A tryptophan on a helix is the landmark of this site on a class-III aminotransferase family protein from Mycobacterium. Around it lie hydrophobic side chains, and farther along the surface sit several arginines. The binder is a 120-residue nanobody, numbered sequentially along its chain. All structures and binding changes here are computed, reflecting how a structure prediction model judges each variant's interface, and nothing is measured.

The target sequence: MIEADGLIARAAEYGRYLRARLDELAAEFPGLVLDVRGRGLMCAFSLPTTTDRDELIRRLWQRRVIVLPSGSDSVRFRPALTVSRAEIDEAAEAVRHAVEDLA

The starting nanobody: QVQLQESGGGLVQAGGSLRLSCAASGSTEPFDFSGWYRQAPGKQRELLASIFGTDLKLYADSVKDRFTISRDNAKNTVYLQINSLKPEDTAVYYCNSIRSVNEDGAEEYWGQGTQVTVSS

Folding the sequences together gives this model.
């Protein structure tokens, strides 16, 4: 349980890091990256339409980033508890590229 | 208890076809994501095809002209049709499925794998 407690604390720290990177994208693309939210590593955000949402999922998949559809216009991240900062940076950069193409 | 079981692998000559099946037992609830991966010895696991709960289907470029993913919800089974097989397709093929339980979590399931061997 001590090892699991360490991973949980690390997950909370890295969840805040992921959230901060998504908040930066929302500031950069305020009409496209909407309603950034989350608990720990399970962050989510919305896009303006279901079509935009599905296209984001496709573009992230092509960059090997799996996000799940949530509701009509949102995506949800589900990274492993062992995720690294480099993997979070890679995911955030993949989101940036995908959103730039939607703009 | 949910379990995924792959089947349909085997030995096939180059140019042949197989249909892989991934049957889920112990659940009647749909999955939000199902994917097929493969792993050859000494290589990293490779994502080949996915089907989401929304019926969105995505394929890796290396296989998109040869592989087709599909789902039969009545049988709770996901299929991968793999055509025009080449020796480099030799690998263990795994299915993976994800189901959201609530806002705080998801359950992820993996099968034990089915061997596909393509001879020249």
């Amino acid at each position: 349980m001590i090892e699991a407690d360490g991973l949980i604390a690390r997950a909370a720290e890295y969840g805040r890091y992921l959230r901060a990177r998504l908040d930066e994208l929302a500031a950069e693309f305020p009409g496209l990256v909407l309603d950034v939210r989350g608990r720990g590593l399970m962050c989510a955000f919305s896009l303006p339409t279901t079509t935009d949402r599905d296209e984001l999922i496709r573009r992230l998949w092509q960059r090997r980033v799996i996000v799940l559809p949530s509701g009509s216009d949102s995506v949800r991240f589900r990274p492993a508890l062992t995720v690294s900062r480099a993997e979070i940076d890679e995911a955030a950069e993949a989101v940036r590229h995908a959103v730039e193409d939607l703009a | 208890q949910v379990q995924l079981q792959e089947s349909g692998g085997g030995l096939v000559q180059a140019g042949g076809s197989l249909r892989l099946s991934c049957a889920a037992s112990g659940s009647t609830e749909p999955f939000d994501f199902s994917g097929w991966y493969r792993q050859a010895p000494g290589k990293q696991r490779e994502l080949l095809a996915s089907i989401f709960g929304t019926d969105l289907k995505l394929y890796a470029d290396s296989v998109k002209d040869r592989f087709t993913i599909s789902r039969d919800n009545a049988k709770n089974t996901v299929y991968l049709q793999i055509n025009s097989l080449k020796p480099e397709d030799t690998a263990v093929y795994y299915c993976n499925s994800i189901r959201s339980v609530n806002e705080d979590g998801a359950e992820e399931y993996w099968g034990q794998g089915t061997q596909v061997t393509v001879s020249s």

At the outset, the nanobody's Leu47, Ser50, Phe52 and Leu58 gather around that tryptophan, the target's Trp61. Phe33 in CDR1 rests on target Ile66, while CDR3 reaches target Arg39 and Arg78.

The first step is L58N/G105R, and the modelled interface deteriorates sharply. Leu58 in CDR2 had lain against the target's Arg58 and Trp61, while Gly105 in CDR3 only grazed its Met42 and Arg78. The variant has no reliable pose. Losing a hydrophobic contact and bringing positive charge near an arginine are both plausible causes.

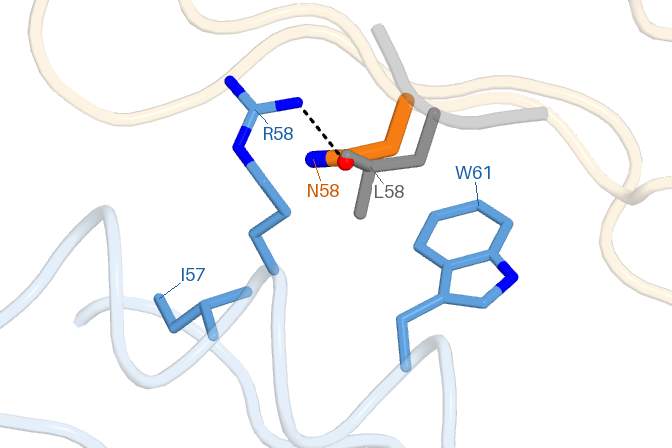
L58N beside target Ile57, Arg58 and Trp61, with the old side chain gray, the new one orange and target residues blue. Dashes in these pictures mark polar contacts in a single prediction; the discussion ignores those that don't recur across predictions.

With N102S/D104W in CDR3, the nanobody is predicted to bind better. Asp104 gives up a salt bridge to target Arg39, and the tryptophan packs against that arginine instead. Position 102 loses its faint touch on target Arg76 and Arg78, while Ser100 gains a hydrogen bond to Arg76. The broad ring may suit this surface, though the two changes are not tested separately. This variant becomes the current lead.

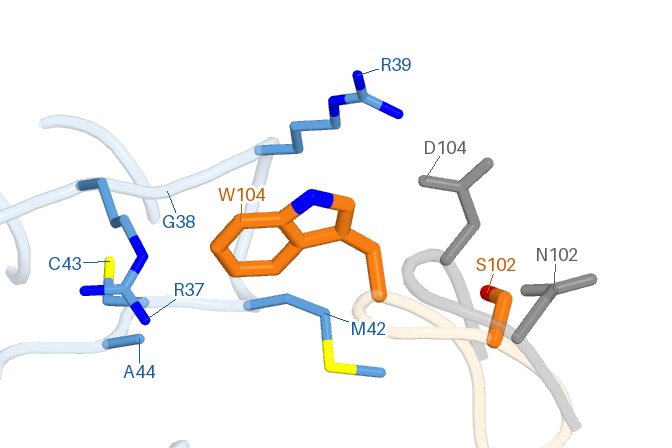
N102S/D104W with target Arg37, Gly38, Arg39, Met42, Cys43 and Ala44.

Next comes E103Q, whose predicted effect is negative. Glu103 had no stable partner, whereas the glutamine lies against target Arg39, and Ser100 switches its hydrogen bond from target Arg76 to Arg78. Negative charge may be useful near so many arginines even without a fixed salt bridge.

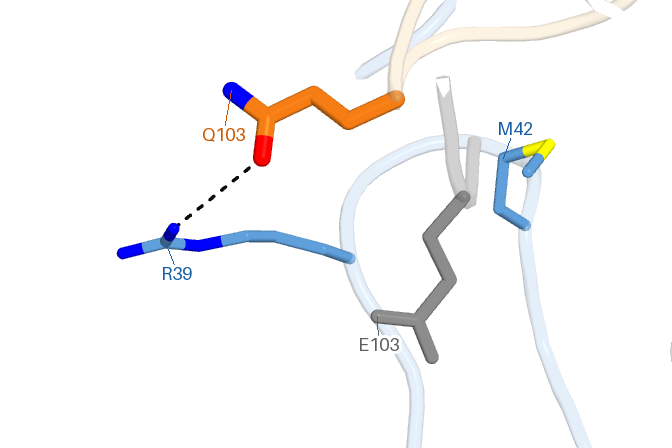
E103Q near target Arg39 and Met42, with the old binder laid onto the new pose.

W104Y leaves the modelled interface about as good as before. The tyrosine settles on the target's Arg37, Gly38 and Met42 instead of Arg39, suggesting that either aromatic ring can cover this strand surface. The current lead keeps tryptophan.

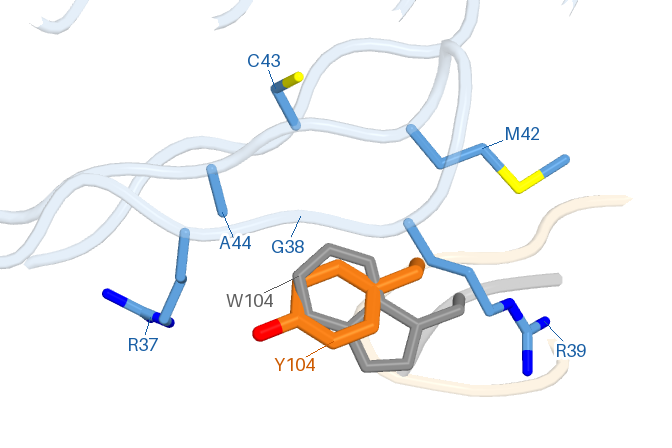
W104Y with target Arg37, Gly38, Arg39, Met42, Cys43 and Ala44.

After L56P, the nanobody is predicted to bind far worse. Leu56 in CDR2 had been touching Ile57 on the target's helix, and with proline the model cannot place the binder with confidence. Proline shortens the hydrophobic reach and constrains the backbone, and either could unsettle the loop.

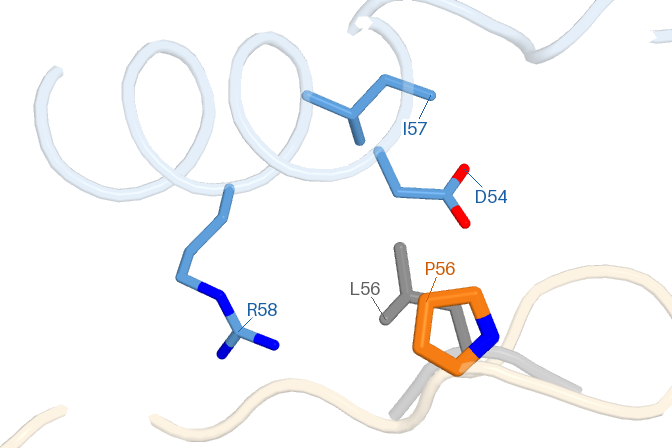
L56P laid onto the earlier design's pose, near target Asp54, Ile57 and Arg58.

The pair S50G/E103K has a negative predicted effect. Ser50 both packed against target Trp61 and hydrogen-bonded to it, but glycine hardly reaches it, and Phe33 now contacts the ring. Lys103, like the glutamate before it, finds no lasting partner. The lost serine contact, the charge reversal near arginines, or both could be responsible.

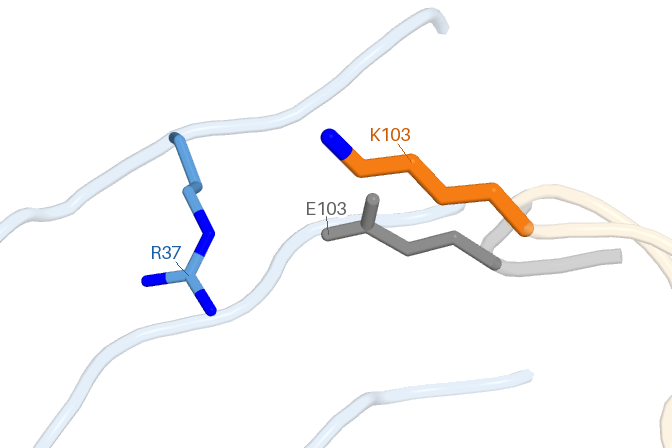
E103K near target Arg37.

F33W makes the modelled interface deteriorate badly. The larger CDR1 ring sits on target Leu68 instead of Ile66, and the pose shifts. New contacts form elsewhere, but Ser50 loses its hydrogen bond to target Trp61, Phe52 leaves that ring, and Thr54 leaves target Pro69. The extra bulk seems to push the nanobody into a poorer fit.

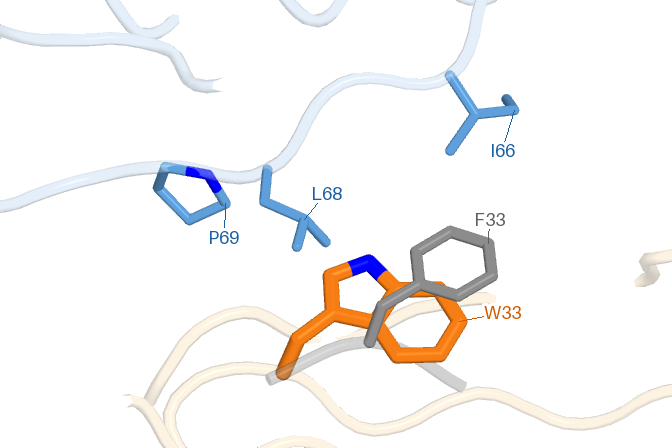
F33W with target Ile66, Leu68 and Pro69.

S50I is predicted to bind worse. Isoleucine still packs against target Trp61 but cannot form the serine's hydrogen bond. The binder moves, pulling Phe52 off Trp61 and Phe33 off target Ile66. A branched side chain may be too large here, however hydrophobic its neighbor.

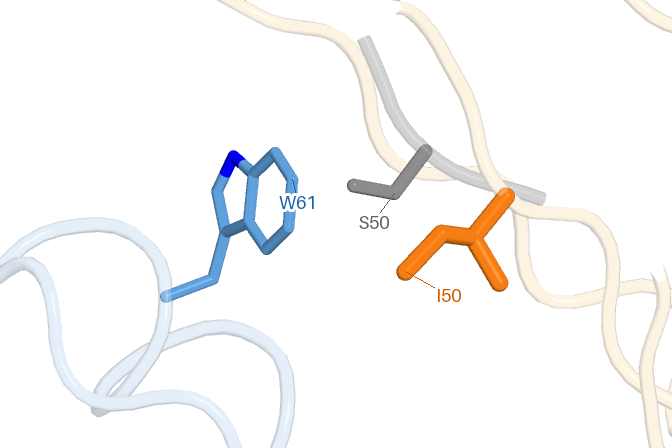
S50I beside target Trp61.

Changing CDR3 with S100V/E108W causes the modelled interface to deteriorate. Ser100's hydrogen bond to target Arg76 gives way to a valine that only brushes target Leu68. Glu108's salt bridge to target Arg78 becomes a glancing tryptophan contact. Both changes trade a polar interaction for very little packing, so either may contribute.

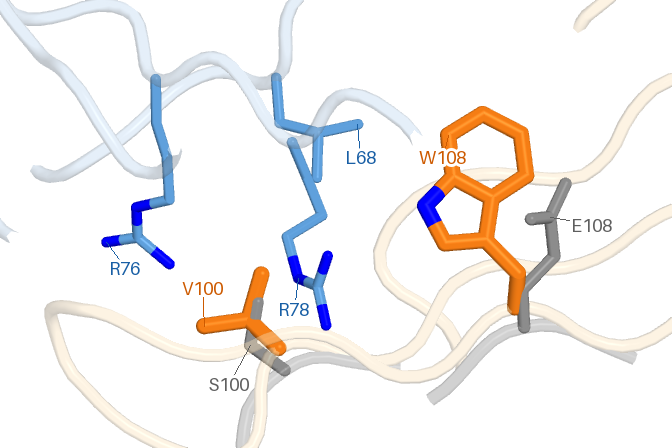
S100V/E108W with target Leu68, Arg76 and Arg78.

For T54P, the predicted effect is roughly neutral. Thr54 had rested on target Pro69, while the new proline has no consistent contact. Gains elsewhere, including Ile98 on target Leu68 and Trp104 on target Arg76, may compensate. The current lead retains threonine.

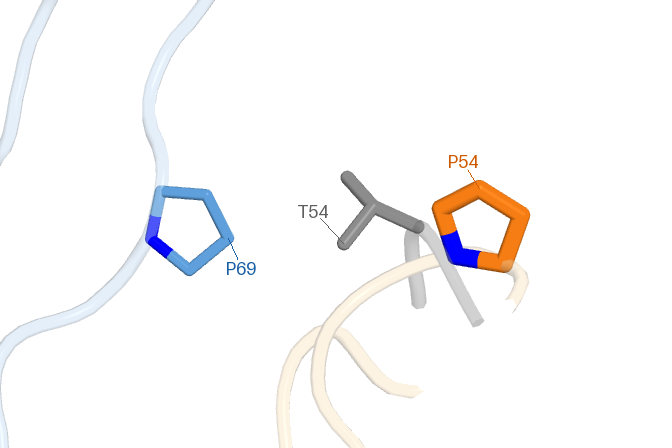
T54P near target Pro69.

With L58K, the nanobody is predicted to bind much worse, and no dependable pose emerges. A positive charge replaces the leucine that lay against target Arg58 and Trp61. This change stands alone, so it points to a need for hydrophobic packing here, which would also fit the earlier result with asparagine.

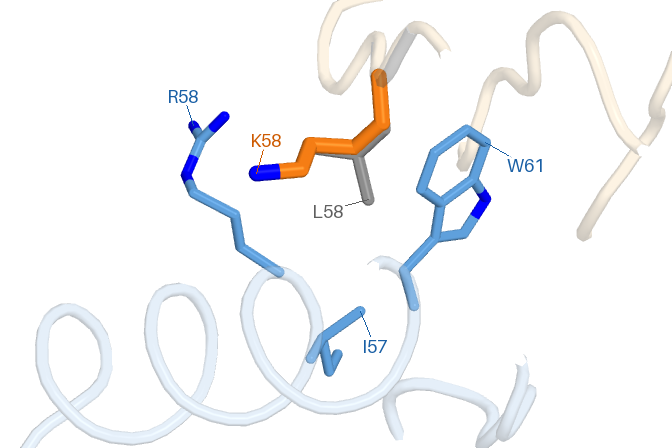
L58K laid onto the earlier design's pose, near target Ile57, Arg58 and Trp61.

S100L is predicted to bind about equally well and is not carried forward. Leucine gives up the serine's hydrogen bond to target Arg76 but packs against that residue and target Leu68, while Ser102 gains a backbone hydrogen bond to Arg76. The trade appears even, and it suggests there is room for a longer side chain.

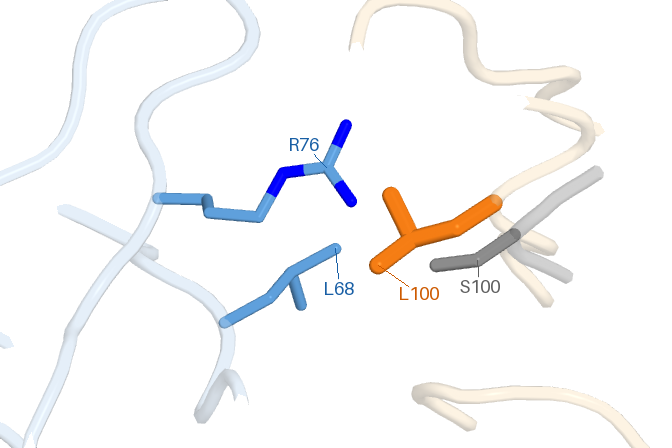
S100L with target Leu68 and Arg76.

At A106E, the modelled interface improves. Alanine in this CDR3 position simply touched target Arg78. Glutamate keeps that contact, adds packing on target Met42, and forms salt bridges with both Arg76 and Arg78. Its length and charge seem well matched to these arginines, and it joins the current lead.

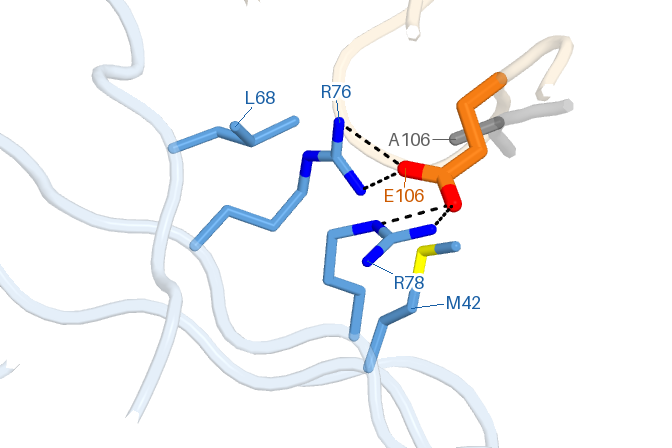
A106E with target Met42, Leu68, Arg76 and Arg78.

The predicted effect of E103Y is negative. In the current lead, Glu103 now has a salt bridge to target Arg37 and a backbone hydrogen bond to target Arg76, and tyrosine holds neither. As with glutamine and lysine, removing the acid is the likely cost.

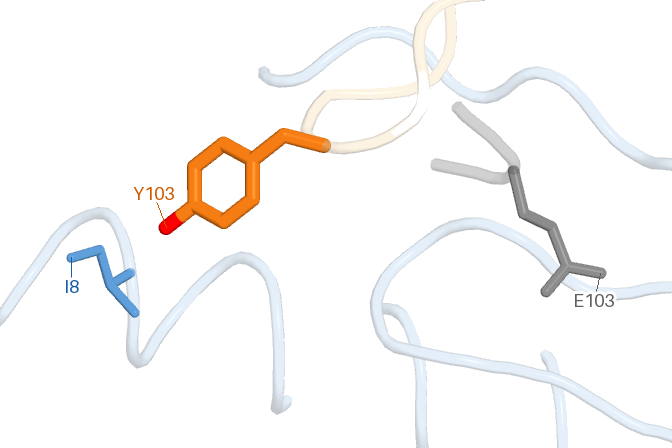
E103Y with target Ile8, the old binder laid onto the new pose.

S100Q is predicted to bind better and becomes the current lead. Serine hydrogen-bonded only to target Arg76. Glutamine packs against and hydrogen-bonds to both Arg76 and target Ser70, and also bonds to the backbone of target Gly71. It apparently combines leucine's reach with serine's polarity. Elsewhere, Thr54 and Leu56 meet target Asp54, while Phe33 leaves Ile66, Phe52 leaves Trp61, and Ser50 loses its hydrogen bond to that ring.

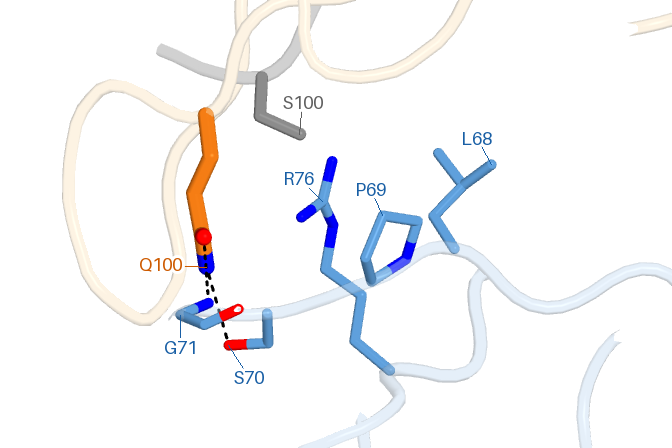
S100Q with target Leu68, Pro69, Ser70, Gly71 and Arg76.

With F33H/E108N, the modelled interface deteriorates. Histidine stays on target Leu68, where Phe33 now sits, but offers a more polar ring. Asparagine loses Glu108's salt bridge to target Arg78 and finds no replacement. That loss is the more visible cost, though the pair does not isolate it.

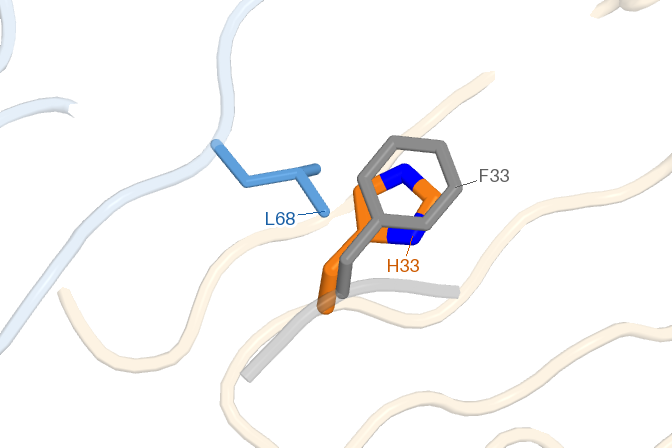
F33H beside target Leu68.

The best design overall carries S100Q/N102S/D104W/A106E, all in CDR3. It is predicted to bind far better than the starting nanobody, with a confidently modelled interface.

Its sequence: QVQLQESGGGLVQAGGSLRLSCAASGSTEPFDFSGWYRQAPGKQRELLASIFGTDLKLYADSVKDRFTISRDNAKNTVYLQINSLKPEDTAVYYCNSIRQVSEWGEEEYWGQGTQVTVSS

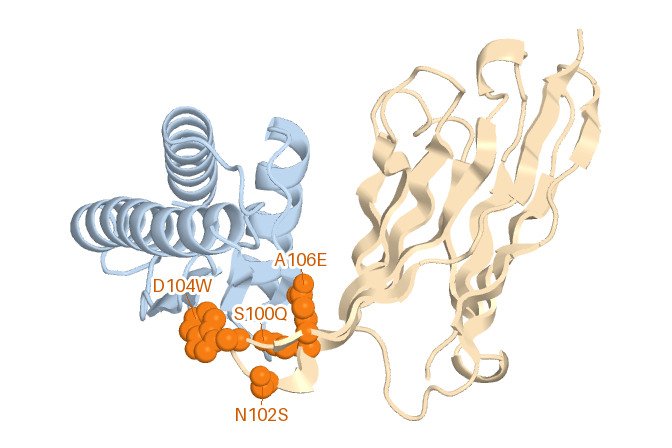
The whole final complex, with the target pale blue, the binder pale orange and side chains that differ from the start as orange spheres.

The predictions favor a binder that treats this site as two surfaces. Against the target's helix, around Ile57 and Trp61, they favor leucines at binder positions 56 and 58 and a small serine at 50, with Phe33 and Phe52 covering the nearby target Leu68 and Pro69. On the arginine-rich side, they favor acids: Glu103 for target Arg37, Glu106 for Arg76 and Arg78, and probably Glu108 for Arg78. An aromatic ring at 104 suits the target's strand surface around Gly38 and Met42, and a long polar glutamine at 100 reaches its Ser70, Gly71 and Arg76.

The changes to avoid, by these predictions, are extra bulk at 33 or 50, proline at 56, polar or positive replacements for Leu58, and loss of the CDR3 glutamates that face the target's arginines.